Interviewer: What are we starting from? The target is a Cro/CI family transcriptional regulator from Betaproteobacteria, possibly just one domain of it: MVRSHLVELMRRHYLKATELARLANVNRSTVAALTRDRATRVDLSALERICTVLGCGLGDLLEIVPDEPRQNDNPPTARAT

The starting binder is an antibody Fv: VH: QVQLVQSGAEVKKPGASVKVSCKASGYTLTTPFSHWVRQAPGQGLEWMGYINLNLRVKEYNQKFKDRVTMTRDTSTSTVYMELSSLRSEDTAVYYCARHSVDDPPMNYWGQGTLVTVSS VL: DVVMTQSPLSLPVTLGQPASISCRSSQSLLFENGINFLHWFQQRPGQSPRRLIYKASNRSSGVPDRFSGSGSGTDFTLKISRVEAEDVGVYYCSQDFDPPITFGGGTKVEIK

This is the structural model for those sequences.
């Protein structure tokens, strides 16, 4: 699955979804879908504009992760992101 | 290390405005978040707002939004906080504080600027 | 606004003894990734505030290991394992989870 790191990036920048949407000139629904890991399709130019505002690469925003969670992962294991 | 040097103490009359400066030196390119926090004599800390110097985004505490303006001069690495329509209860030490994107919040603090509002 | 409540307001301590300061928030400061957006600041007499602890439990650079932070969600604790004379001052908790950024009322640590 593809995981979005958008919420963490927004918090590092003290940005709300409405502010990011305005700065990147993207629909607020696109930002909302990325913050909830619900996006199945995203316009590539929208991703580029979001990354430009945040000063990050596409690989910082999106990550491919295993589809099935590990069993007995009660506490989340924090890795460097 | 980032060092923050603020402008000197000021005495103002009620109804006037004050503009406090905060000049950064050192690794200033990596600390785009600039906050202002005040402390009335014998009181706690009160956040006034911040400016993100890279994204040109500002957010003010609603308590001050009609009276506070935060600005920057990128050529001198200086940020300013202006507070208008001063009252005696605005007597406080005003601090600037900054941090990097990766190290929130407020890791670097200025020395403070005493603003006294009296007739 | 998130209300931050500290206790005690005044904490007289004997040199070399432990001190513990409580901070409670009116809403959870725990984010989905397991990070608590709760921070501790120290203000020595006549000085600017200094960040001691960020994200509940991480010591800032140069902060002695006798300072530790713990807690999650709405309840947080700052501990000083052995109070030294230089630890006199006022300690504030703060949240940057939900703006406006708010501080607790402070805890004054004094040597008795």
């Amino acid at each position: 699955m593809v995981r979005s790191h958008l919420v963490e990036l927004m918090r590092r920048h003290y940005l709300k979804a409405t502010e990011l949407a305005r700065l990147a000139n993207v629909n607020r629904s696109t930002v909302a879908a990325l913050t909830r890991d619900r996006a199945t399709r995203v316009d590539l130019s929208a991703l580029e504009r979001i990354c430009t505002v945040l000063g990050c690469g596409l690989g910082d925003l999106l990550e491919i992760v295993p589809d099935e969670p590990r069993q007995n992962d009660n506490p989340p294991t924090a890795r460097a992101t | 290390q980032v060092q923050l040097v603020q402008s000197g103490a000021e005495v103002k009359k009620p109804g006037a405005s004050v503009k406090v400066s905060c000049k950064a030196s050192g690794y200033t390119l990596t600390t785009p978040f600039s906050h202002w926090v005040r402390q009335a004599p014998g009181q706690g800390l009160e956040w006034m707002g911040y400016i993100n110097l890279n994204l040109r985004v500002k957010e003010y505490n609603q308590k001050f939004k009609d009276r506070v303006t935060m600005t920057r001069d990128t050529s001198t690495s200086t940020v300013y906080m202006e507070l208008s329509s001063l009252r005696s209860e605005d007597t406080a030490v005003y601090y600037c504080a900054r941090h990097s994107v990766d190290d929130p919040p407020m890791n670097y603090w200025g020395q403070g600027t005493l603003v006294t509002v009296s007739s | 606004d998130v209300v931050m409540t500290q206790s005690p307001l005044s904490l007289p301590v004997t040199l070399g003894q432990p001190a513990s300061i409580s901070c409670r928030s009116s809403q959870s400061l725990l984010f989905e990734n397991g990070i608590n957006f709760l921070h501790w600041f120290q203000q020595r007499p006549g000085q600017s505030p200094r960040r001691l602890i960020y994200k509940a439990s991480n010591r800032s650079s140069g902060v002695p290991d006798r300072f530790s932070g713990s807690g999650s969600g709405t309840d947080f604790t700052l501990k000083i394992s052995r109070v030294e004379a230089e630890d006199v001052g006022v300690y504030y908790c703060s949240q940057d989870f939900d703006p406006p950024i708010t501080f607790g009322g402070g805890t004054k640590v004094e040597i008795k």

Designer: Every structure and outcome here comes from a computational prediction, and no binding has been measured. H: and L: mark the heavy and light chains, each numbered sequentially, and residues without a prefix belong to the target.

The Fv sits where a target helix carrying Arg11, Arg12 and His13 runs into a loop at Tyr14. H:Phe33, H:His35 and H:Tyr50 lie against Tyr14, while H:His99 and L:Asp96 also hydrogen-bond to it. L:Phe31, L:Phe37 and L:Phe97 surround Arg11, H:Asp102 forms a salt bridge with Arg12, and H:Leu55 reaches Val53. This is our first template, the design a mutant is built on and compared with.

Interviewer: What happens with H:N52L+H:H99F?

Designer: It underperforms in silico, and has no reliable pose. H:Asn52 in CDR-H2 only grazes His13 in the template, but H:His99 in CDR-H3 hydrogen-bonds to Tyr14, which phenylalanine's side chain cannot do. That may be the cost, though the mutations aren't separated.

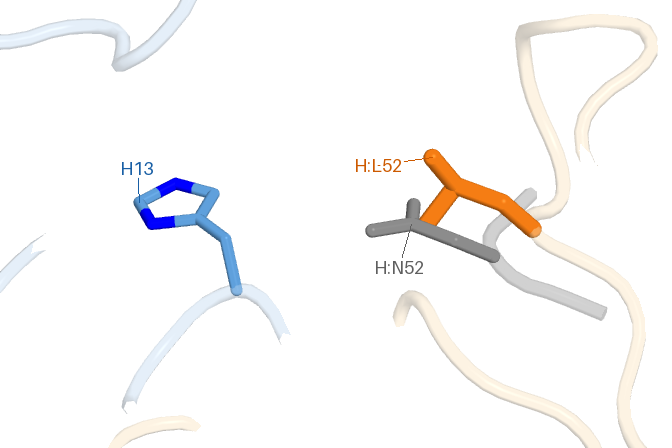
H:N52L near His13, overlaid on the template's pose, with the old side chain gray, the new one orange and target residues blue. Throughout, dashed lines are the polar contacts of just the one model drawn; the text counts only contacts that most of the models share.

Interviewer: And H:V101I+L:F97L?

Designer: That ties with the template in silico, so neither is kept. Isoleucine in CDR-H3 covers Arg12 and His13 as valine does. Leucine in CDR-L3 gives up the ring's packing on Arg11 but retains the backbone hydrogen bond. Bonds appear from L:Asn33 to Glu8 and from L:Asp96 to Arg11, perhaps offsetting that loss.

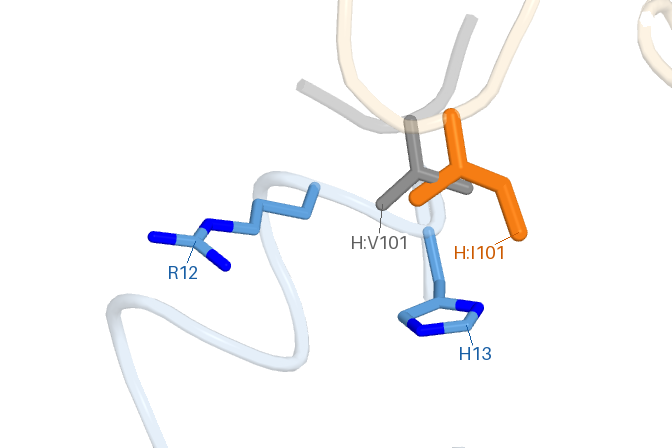
H:V101I beside Arg12 and His13.

Interviewer: How about H:N52H+L:F37Y+L:F97L?

Designer: This mutant outperforms the template in silico and replaces it. H:His52 still just brushes His13, and L:Tyr37 in CDR-L1 rests on Arg11 as phenylalanine did. The bond changes seen with L:Leu97 recur, and L:Asp96 now also forms a salt bridge with Arg11. That charge pairing plausibly helps, but no single mutation can take the credit.

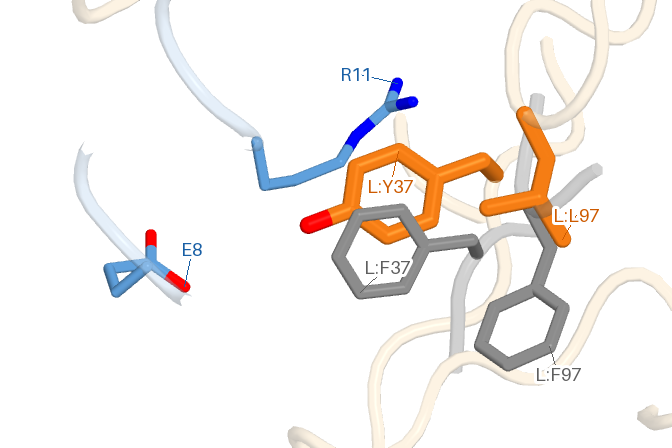
L:F37Y and L:F97L with Glu8 and Arg11.

Interviewer: What does H:F33K do?

Designer: It underperforms in silico. Phenylalanine at this CDR-H1 position lies against both His13 and Tyr14. Lysine, in a changed pose, touches Tyr14, bonds to its backbone and pairs with Glu19, but leaves His13 and approaches the similarly charged Lys16. A new salt bridge apparently doesn't repay the lost packing and possible repulsion.

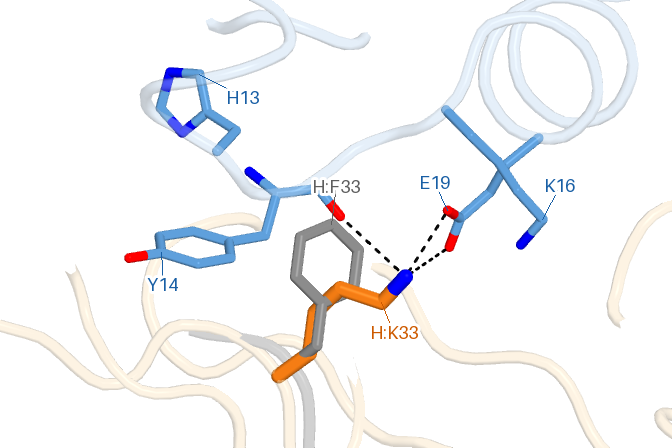
H:F33K with His13, Tyr14, Lys16 and Glu19, the template overlaid on the mutant's pose.

Interviewer: What about L:Y37F+L:D96N?

Designer: In silico it underperforms by a wide margin, with no dependable placement on the target. Phenylalanine at L:37 already sat against Arg11 in the starting design, so I suspect L:D96N more. The aspartate in CDR-L3 engages both Arg11 and Tyr14, and asparagine keeps its shape but lacks the charge for a salt bridge.

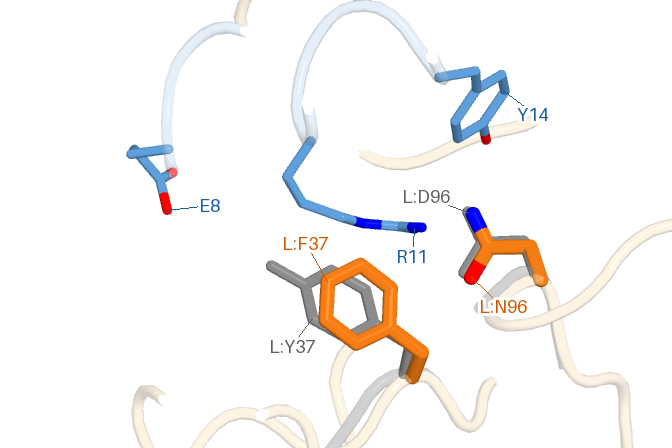
L:D96N and L:Y37F with Glu8, Arg11 and Tyr14, overlaid on the template's pose.

Interviewer: How does H:H52S fare?

Designer: The serine mutant underperforms in silico. Histidine's faint touch on His13 disappears, and the effects spread: H:Leu55 leaves Val53, H:Val57 moves from Leu23 to Leu15, and H:Val101 loses Arg12. The larger side chain may help seat the surrounding loops.

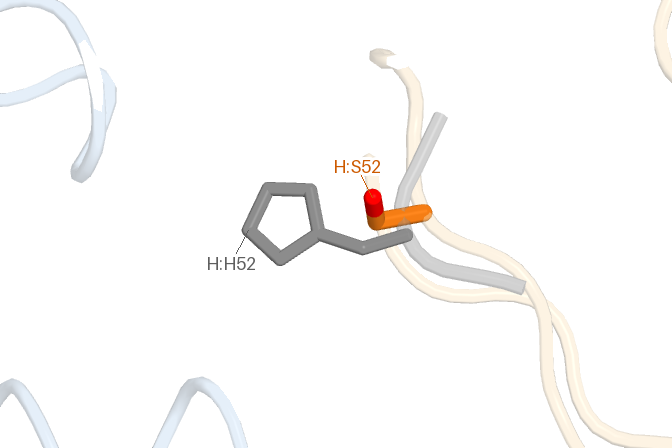
H:H52S, with the template overlaid on the mutant's pose and no target residue near enough to draw.

Interviewer: And H:F33Y+H:P104E+L:D96E?

Designer: It underperforms badly in silico, and the prediction settles on no trustworthy pose. All three positions border Tyr14, although H:Pro104 in CDR-H3 hardly touches it. An added hydroxyl, a charge replacing a rigid proline and a longer acid could each disturb that pocket, and I can't say which does.

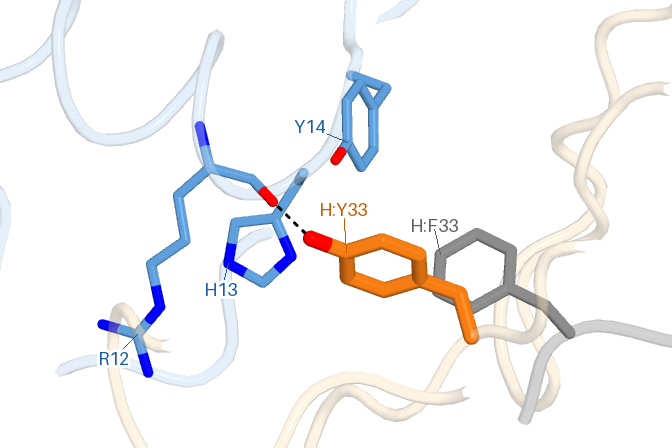
H:F33Y with Arg12, His13 and Tyr14.

Interviewer: What comes of H:N54R+L:N33D?

Designer: The pair outperforms in silico and becomes the template. H:Asn54 in CDR-H2 had no stable contact, whereas arginine reaches the backbone of Thr52 and Val53. These lie near a helix end, where exposed carbonyls generally welcome a positive hydrogen-bond donor. In CDR-L1, L:Asp33 drops asparagine's bond to Glu8 and just skims Arg11. The arginine looks the likelier contributor, but that is an inference.

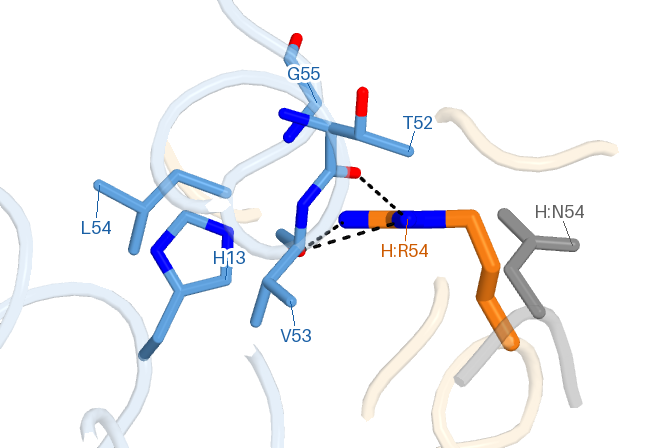
H:N54R with His13 and the stretch from Thr52 to Gly55.

Interviewer: Then what about H:R54D?

Designer: Aspartate underperforms arginine in silico. Both backbone bonds go, and H:Val57 loses Leu23, although H:Leu55 picks up Leu15. A short, negative side chain can't donate to carbonyls, which supports the idea that reach and donor groups matter here.

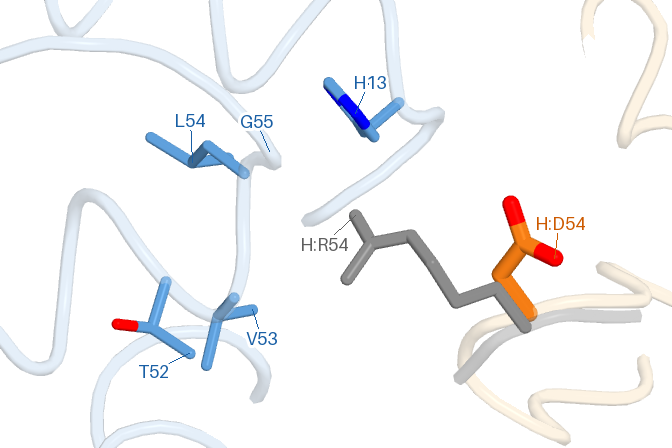
H:R54D with His13 and the stretch from Thr52 to Gly55.

Interviewer: What does L:P99F give?

Designer: It outperforms in silico, so it is carried forward. Proline at this CDR-L3 position has no lasting contact with the target, while phenylalanine packs against Tyr14. This mutation stands alone, so the gain is its own, probably because the ring encloses the tyrosine more fully.

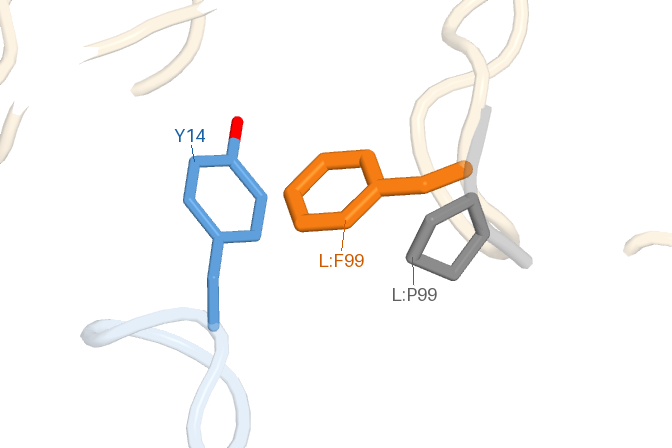
L:P99F beside Tyr14.

Interviewer: And L:N58T?

Designer: It draws level in silico, and the template stays. Neither asparagine nor threonine at this CDR-L2 position holds a contact with the target, so there is presumably little to gain or lose.

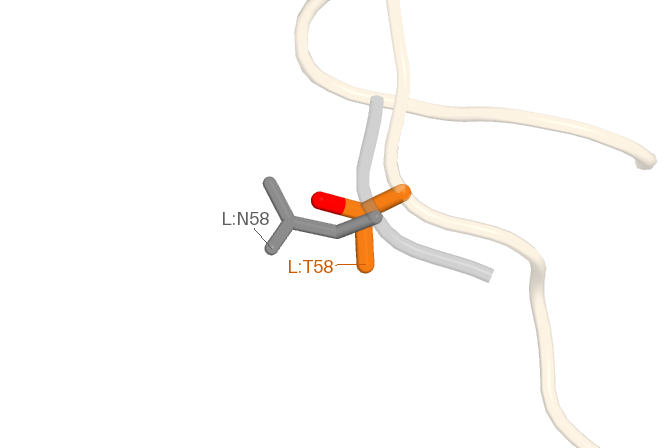
L:N58T, with no target residue near enough to draw.

Interviewer: How does H:L55A+L:F31R turn out?

Designer: It underperforms severely in silico, leaving the pose uncertain. In the template, H:Leu55 in CDR-H2 leans on Val53, and L:Phe31 in CDR-L1 covers Val7 and Arg11. Alanine shortens one hydrophobic contact, and arginine puts a positive charge where it could repel Arg11. Either or both might be responsible.

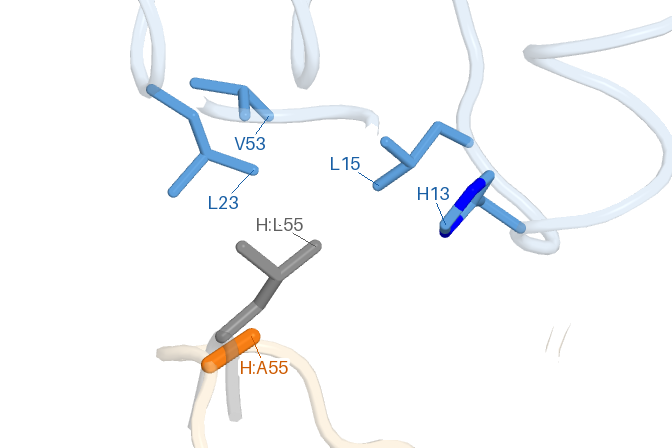
H:L55A with His13, Leu15, Leu23 and Val53, overlaid on the template's pose.

Interviewer: What about H:F33S+L:F31Y+L:D96Q?

Designer: This mutant greatly underperforms in silico. H:Ser33 keeps Tyr14 but loses His13, and L:Tyr31 keeps Val7 but loses Arg11. L:Gln96 still hydrogen-bonds to Tyr14 and the Arg11 backbone, without the salt bridge. Elsewhere, H:Asp102 parts from Arg12, H:Val101 from His13 and H:Arg54 from Thr52. H:His35 and H:Tyr50 gain bonds to Tyr14, but these seemingly can't compensate for a looser hold on the helix.

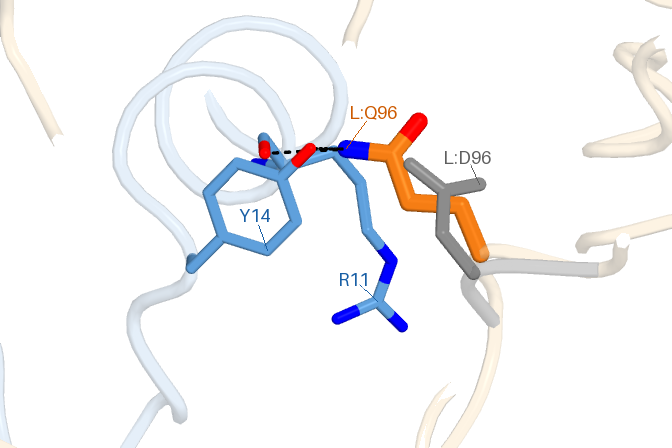
L:D96Q with Arg11 and Tyr14, the template overlaid on the mutant's pose.

Interviewer: And H:R54L+L:Y37T+L:I101Y?

Designer: In silico, it underperforms heavily and yields no credible pose. Leucine can't make arginine's bonds to Thr52 and Val53, threonine removes a ring from beside Arg11, and tyrosine adds bulk in CDR-L3 where isoleucine only skirts Tyr14. With three regions changed together, the cause stays open.

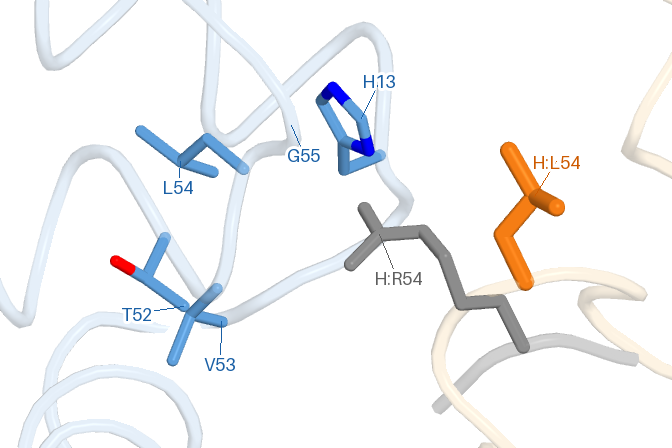
H:R54L with His13 and the stretch from Thr52 to Gly55.

Interviewer: What happens with H:T31N+H:F33I?

Designer: It outperforms the template in silico, and both are kept. In CDR-H1, H:Asn31 rests on His13, where threonine had no steady contact. H:Ile33 retains both His13 and Tyr14, unlike lysine or serine. H:His35 gains packing on Tyr14, H:Tyr50 bonds to its backbone and H:Val57 meets Leu15, while L:Asp96 stops packing on the tyrosine. A smaller hydrophobic side chain may let its neighbours close in, though neither mutation is tested alone.

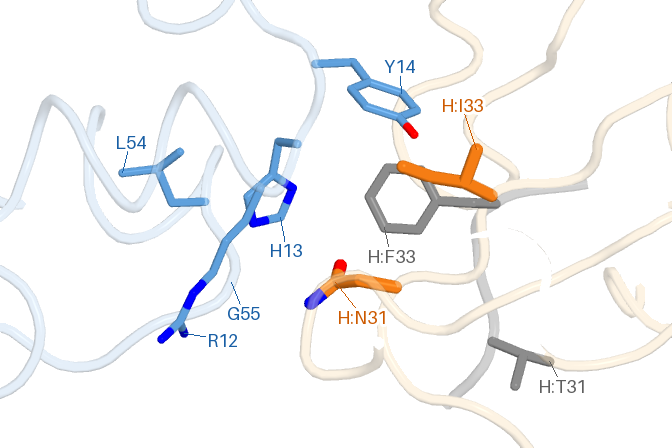
H:F33I and H:T31N with Arg12, His13, Tyr14, Leu54 and Gly55.

Interviewer: Which design comes out best overall?

Designer: That one, which far outperforms the start in silico, with moderate confidence in its predicted interface. It carries H:T31N+H:F33I+H:N52H+H:N54R and L:N33D+L:F37Y+L:F97L+L:P99F: VH: QVQLVQSGAEVKKPGASVKVSCKASGYTLTNPISHWVRQAPGQGLEWMGYIHLRLRVKEYNQKFKDRVTMTRDTSTSTVYMELSSLRSEDTAVYYCARHSVDDPPMNYWGQGTLVTVSS VL: DVVMTQSPLSLPVTLGQPASISCRSSQSLLFEDGINYLHWFQQRPGQSPRRLIYKASNRSSGVPDRFSGSGSGTDFTLKISRVEAEDVGVYYCSQDLDFPITFGGGTKVEIK

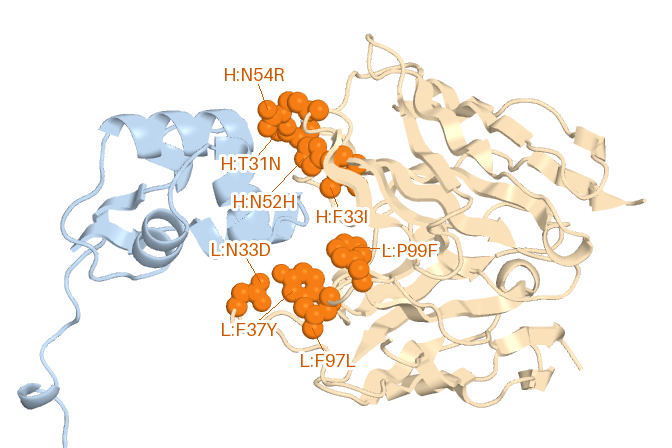
The final complex, with the target pale blue, the binder pale orange and side chains that differ from the start as orange spheres.

Interviewer: So what does this target want from a binder?

Designer: The predictions favor a close enclosure around Tyr14, with an aromatic ring at L:99, H:His35, H:Tyr50 and H:His99 alongside, and a hydrophobic side chain at H:33 that also reaches His13. They favor histidine over serine at H:52, where it ends up hydrogen-bonded to His13, with H:Asn31 nearby.

For the arginines, the favored designs keep rings at L:31 and L:37 against Arg11, aspartate at L:96 bonding to Arg11 and Tyr14, and H:Asp102 paired with Arg12. In CDR-H2, they use a long donor at H:54 for the Val53 backbone, and hydrophobic H:Leu55 and H:Val57 against Leu15.

The predictions argue against lysine at H:33 and aspartate at H:54. Replacing L:Asp96 or L:Phe31 also looks risky, although that evidence comes only from combined mutations. H:Glu59 remains close to the like-charged Glu19, and whether relieving that would help is untested.